The target is a HIT domain-containing protein from Euphyllophyta.

Target sequence: MFCWFFPLTVTHVLVCSKRVVPRFLDLTDEEVADVWATAKRVGAKIEPHYGASSLTFGIQDGVYAGQTVPHVHVHILPRKAGDFEIMDEVYDELDRKERELKKRLDSEAERKDRDREEMIAEASELRKLF

Starting minibinder: NERKRRRKLLIKALRKLAREILSEVEDYVPEEEDSDTEIEIEFEVDEDGNIVGANVYITEGNTVIIIILISKEFLEYLLRKLQ

All structures and binding outcomes here are computed predictions, and none comes from an assay.

## Variant 1: position 65

Ile65Ala ranks better than the starting binder and becomes the working design. In the binder's third strand, alanine keeps the backbone pairing with target Cys16 but gives up isoleucine's contact with Lys18. The binder shifts, and its Glu24 and Glu60 form salt bridges with target Arg41. The smaller side chain may permit this new seating.

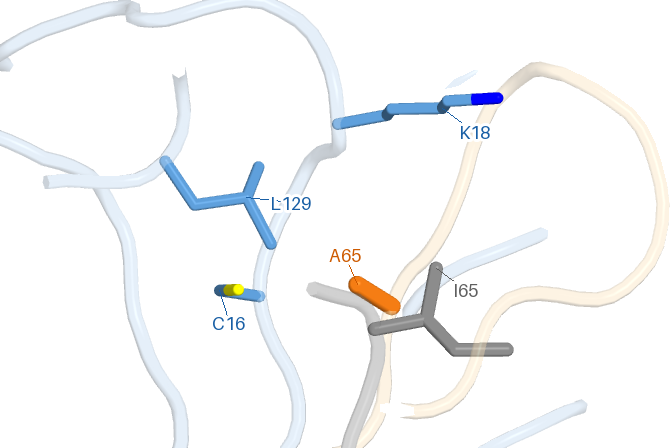
Ile65Ala beside target Cys16, Lys18 and Leu129, with the old side chain gray, the new one orange and target residues blue. Throughout, dashed lines are the polar contacts of just the one model drawn; the description keeps to bonds found in a majority of the models.

## Variant 2: positions 23 and 38

Ser23Glu + Glu38Leu ranks about level with the working design and is not kept. In the first helix, Ser23's backbone hydrogen bond to target Lys45 gives way to a glancing contact. Binder position 38 has no lasting contact with either side chain.

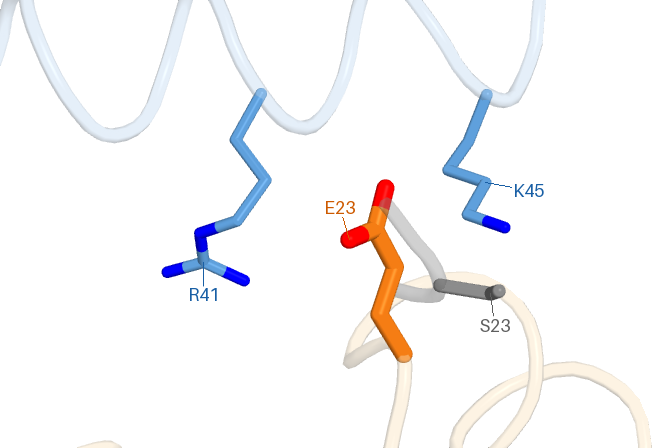
Ser23Glu with target Arg41 and Lys45.

## Variant 3: positions 42 and 43

Glu42Leu + Phe43Tyr is predicted to destabilize the complex and is dropped. In the first strand, position 42 trades a salt bridge with target Arg114 for contact with Glu108 and Met119. Position 43 leaves target Asp113 for Glu122 and a backbone hydrogen bond to Arg111. The binder also moves, and neither change can be singled out.

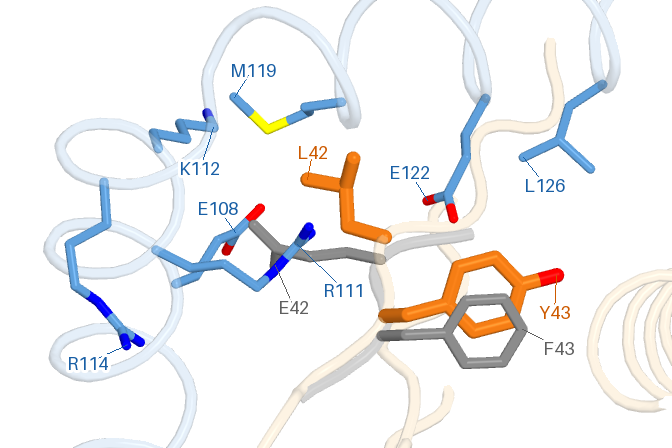
Glu42Leu + Phe43Tyr among target Glu108, Arg111, Arg114, Met119 and Glu122.

## Variant 4: position 20

Glu20Tyr leaves the ranking essentially unchanged, so glutamate stays. Both side chains hydrogen-bond to target His49 from the first helix. Tyrosine lies against target Lys45 instead of reaching Phe2 and Trp4, apparently an even exchange.

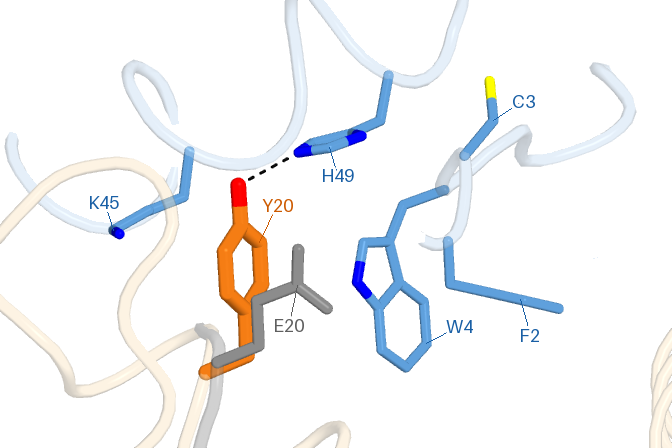
Glu20Tyr near target Phe2, Trp4, Lys45 and His49.

## Variant 5: positions 47 and 63

Glu47Asp + Thr63Glu ranks far worse, with no reliable placement of the binder, and is discarded. Of these loop residues, Glu47 only grazes target Glu110, whereas Thr63 pairs its backbone with Lys18 and hydrogen-bonds to Asp34. Repulsion between Glu63 and target Glu30, Glu31 and Asp34 is a plausible cause, though not isolated.

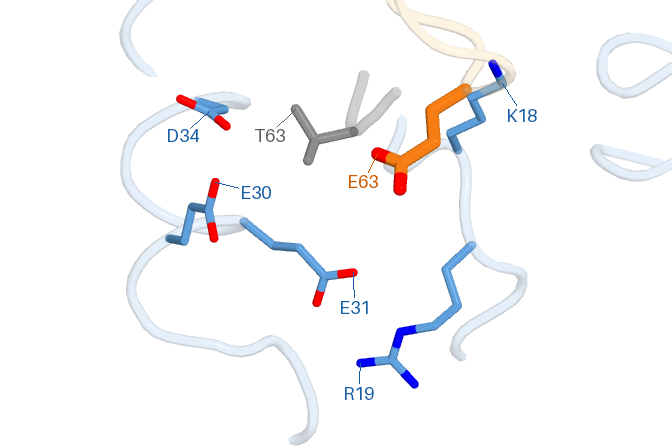
Thr63Glu laid onto the earlier design's pose, near target Lys18, Glu30, Glu31 and Asp34.

## Variant 6: positions 7 and 22

With Arg7Ala + Leu22Val, predicted stability holds steady and the working design stands. Both sit in the first helix. Ala7 loses the salt bridge to target Asp113, while position 22 goes from brushing Arg41 to bonding with it through the backbone. Binder Glu24 loses its own bridge to Arg41.

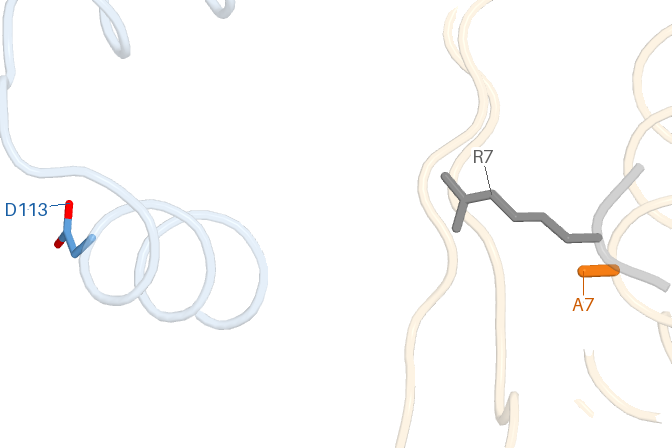
Arg7Ala with target Asp113.

## Variant 7: position 69

Leu69Asp is predicted to destabilize the complex severely and is rejected. Leucine, in the third strand, pairs its backbone with target His12 and nestles against His12, Leu101 and Arg104. Aspartate yields no dependable binding arrangement, probably because a short, charged side chain is costly to bury there.

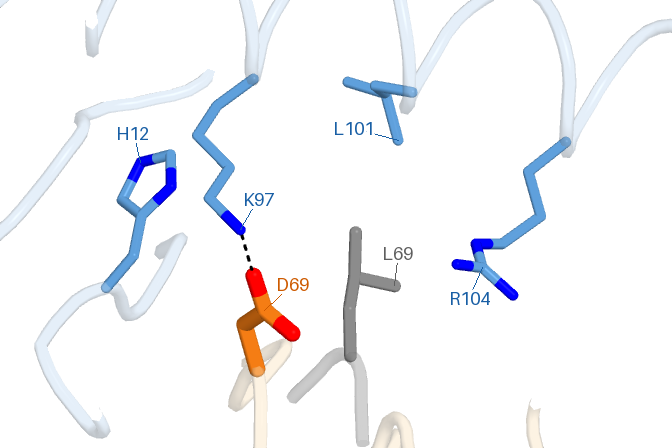
Leu69Asp among target His12, Lys97, Leu101 and Arg104.

## Variant 8: position 69

Leu69Met ranks about the same as the working design, which keeps leucine. Methionine preserves the backbone pairing and the contacts with target His12, Leu101 and Arg104, and adds Glu100. This suggests the site needs a sizeable nonpolar side chain more than leucine's exact shape.

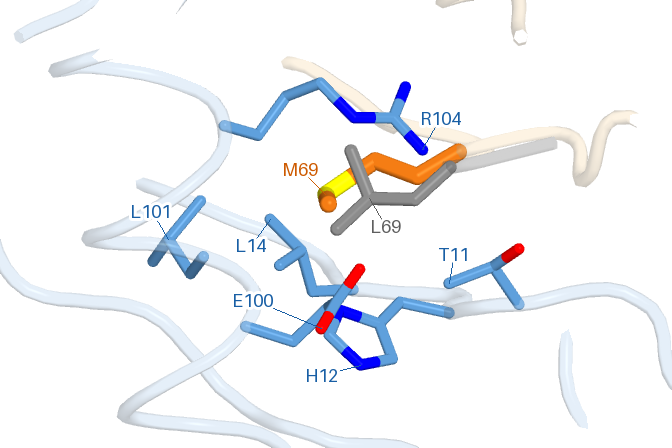
Leu69Met among target His12, Leu14, Glu100, Leu101 and Arg104.

## Variant 9: position 7

Arg7Lys makes no real difference to the ranking and is set aside. Lysine retains the charge but loses the salt bridge to target Asp113, merely skimming Glu122. Since the alanine variant also holds its rank, that bridge looks dispensable.

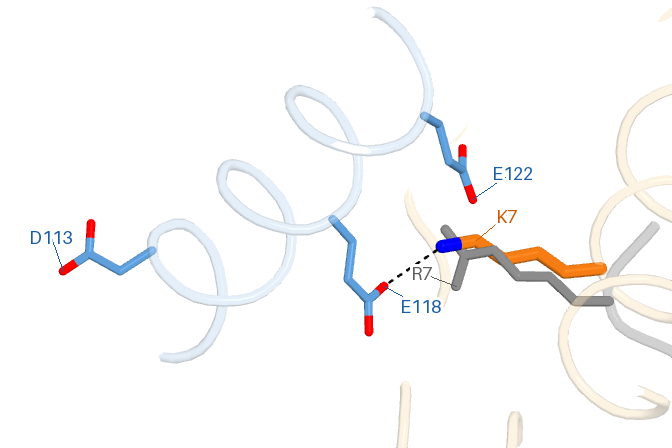
Arg7Lys near target Asp113, Glu118 and Glu122.

## Variant 10: positions 21 and 69

Ile21Val + Leu69Asp ranks far worse and is abandoned, with the binder's position again uncertain. Ile21, in the first helix, touches target Val42 in the working design. Asp69 alone already causes a comparable drop, so little can be learned about Val21.

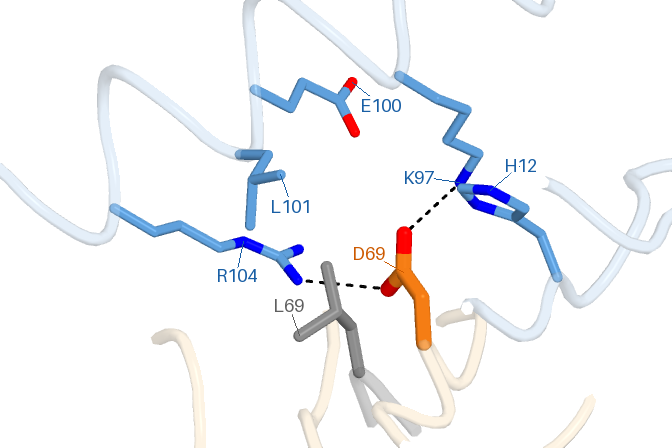
Leu69Asp with target His12, Glu100, Leu101 and Arg104.

## Variant 11: positions 42 and 63

Glu42Val + Thr63Asn is predicted to stabilize the complex, and both changes enter the working design. Val42 gives up the bridge to target Arg114 and rests against Glu108, which gains a hydrogen bond from binder Asn55. Asn63 keeps threonine's bonds to target Lys18 and Asp34 and also reaches Glu31. A neutral hydrogen-bond donor should suit that acidic patch, but either change could account for the gain.

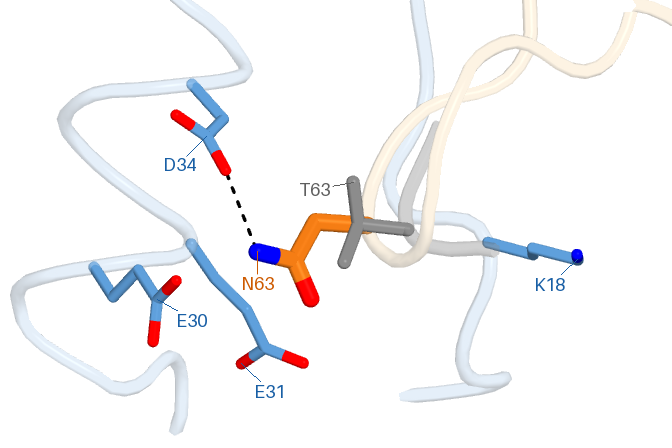
Thr63Asn beside target Lys18, Glu30, Glu31 and Asp34.

## Variant 12: position 44

Glu44Phe ranks neither better nor worse and is not adopted. This first-strand position exchanges a salt bridge with target Arg104 for ring contacts along Arg104, Ser107 and Glu108. The broader contact may just offset the lost charge pair.

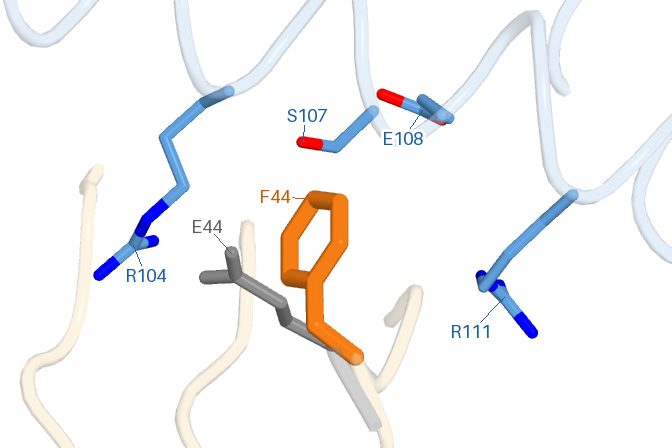
Glu44Phe along target Arg104, Ser107, Glu108 and Arg111.

## Variant 13: positions 64 and 74

Val64Thr + Phe74Glu roughly ties with the working design, so neither is kept here. In the third strand, Thr64 retains valine's contacts with target Asp34, Val35 and Thr38 and adds a hydrogen bond to Thr38. In the third helix, Glu74 loses phenylalanine's contacts with target Trp4 and Val10 but hydrogen-bonds to Thr9 and Thr11. The binder shifts, and its Ser71 loses backbone pairing with Val10, so gains and losses may cancel.

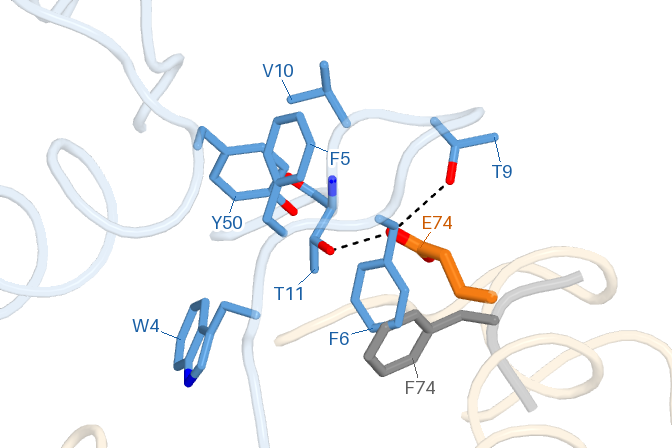
Phe74Glu near target Trp4, Phe6, Thr9, Val10 and Thr11.

## Variant 14: positions 54 and 73

Ala54Asn + Glu73Asp ranks far worse and goes no further. Position 54, in the second strand, keeps its backbone bond to target Arg104, and position 73, in the third helix, loses only a faint contact with Val10. Binder Ile68 and Phe74 part from target Val13 and Thr11, respectively. These modest differences do not explain so large a drop.

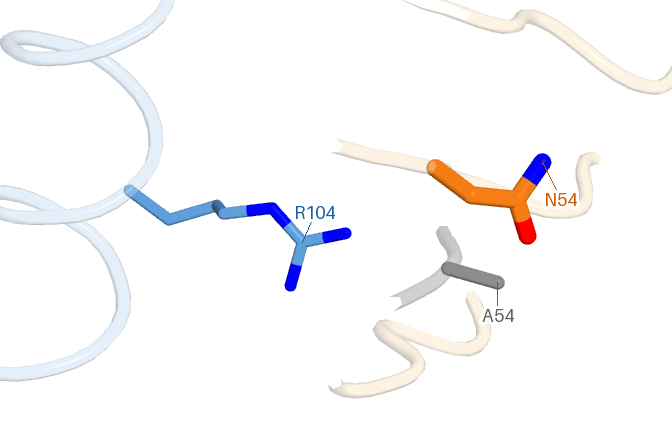
Ala54Asn beside target Arg104.

## Variant 15: positions 60 and 74

Glu60Leu + Phe74Glu ranks better and becomes the working design. In the second strand, position 60 swaps its salt bridge with target Arg41 for a backbone hydrogen bond to Lys18. Glu74 stays against target Phe6 and hydrogen-bonds to Thr11. Binder Val25 now meets Arg41, and Tyr28 bonds to target Asp34. Glu74 has appeared in a tie, which hints at a role for Leu60, but neither is tested alone.

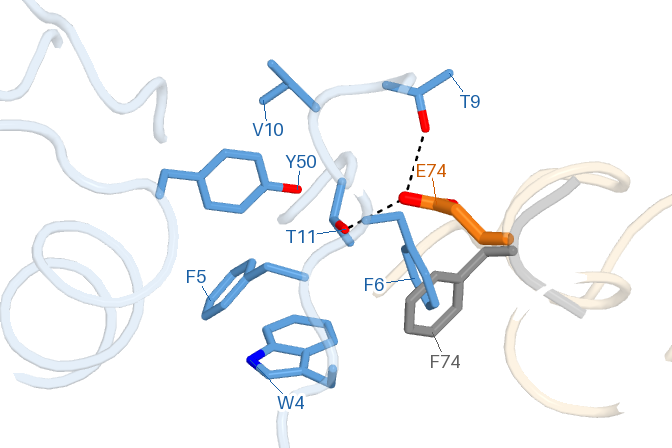
Phe74Glu with target Trp4, Phe6, Val10 and Thr11.

## Variant 16: position 67

Predicted stability is much the same with Ile67Leu, and isoleucine remains. Leucine maintains the third strand's backbone pairing and side-chain contact with target Leu14 but loses Cys16. Either hydrophobic shape seems adequate.

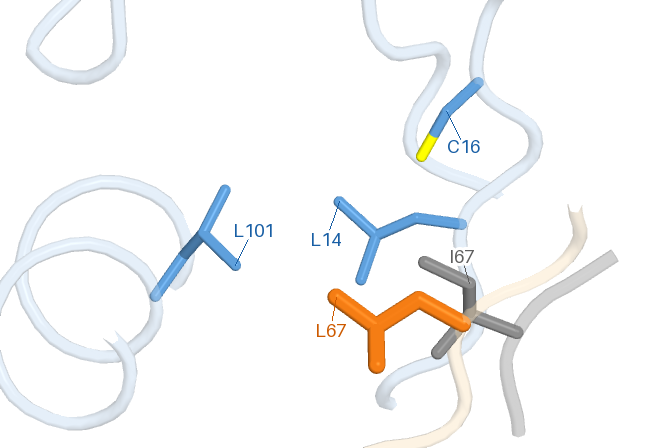
Ile67Leu near target Leu14, Cys16 and Leu101.

## Variant 17: position 65

Ala65Met ranks on a par with the working design and is not carried forward. Methionine keeps the backbone pairing with target Cys16 and adds side-chain contact there. Small size alone therefore cannot explain alanine's earlier advantage; isoleucine's branching next to the backbone may be the drawback.

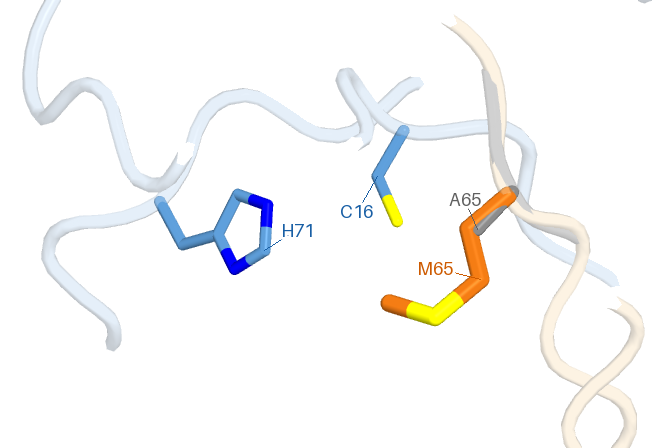
Ala65Met beside target Cys16 and His71.

## Variant 18: positions 60 and 69

Leu60Tyr + Leu69Val is predicted to destabilize the complex and is dropped. Tyr60 loses the backbone bond to target Lys18 and scarcely reaches Thr38. Val69 still pairs with target His12 but loses Leu14 and Leu101. Valine may be too short for this site, although tyrosine could also be responsible.

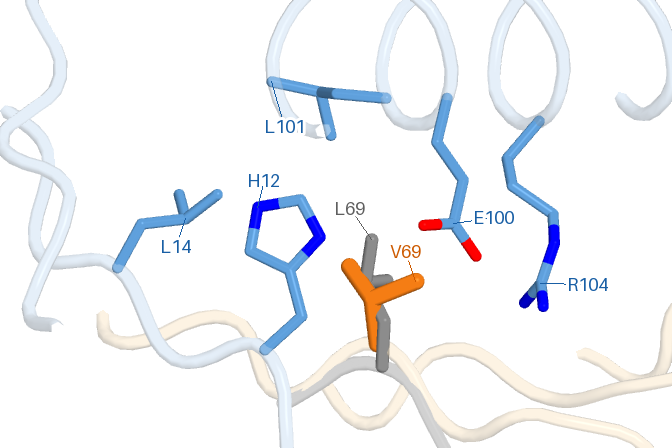
Leu69Val among target His12, Leu14, Glu100, Leu101 and Arg104.

## What the predictions favor

The best design carries Glu42Val + Glu60Leu + Thr63Asn + Ile65Ala + Phe74Glu. It ranks far better than the start, with a confidently modelled interface.

Final minibinder: NERKRRRKLLIKALRKLAREILSEVEDYVPEEEDSDTEIEIVFEVDEDGNIVGANVYITLGNNVAIIILISKEELEYLLRKLQ

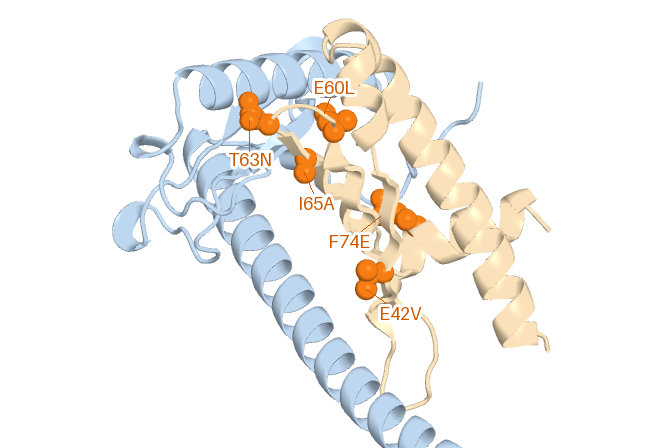
The final complex, with the target pale blue, the binder pale orange and side chains that differ from the start as orange spheres.

The predictions favor a binder strand whose backbone at positions 65, 67 and 69 pairs with target Cys16, Leu14 and His12, extended by position 63 at Lys18. Position 69 calls for leucine or methionine, 67 accepts isoleucine or leucine, and 65 suits alanine or methionine. A neutral polar residue at 63 fits the patch around target Asp34.

Around this strand, binder Leu17, Ile21, Tyr77 and Leu78 cover the target's aromatic Phe2, Trp4 and Phe6, while Asp27 and Tyr28 engage Arg41 and Asp34. Val42, Leu60 and Glu74 are favored in combination, and the salt bridges from positions 7 and 44 appear optional.

The clearest thing to avoid is aspartate at 69. Glutamate at 63, valine at 69 and the pairs Glu42Leu + Phe43Tyr and Ala54Asn + Glu73Asp also warrant caution, though each predicted loss involves more than one change.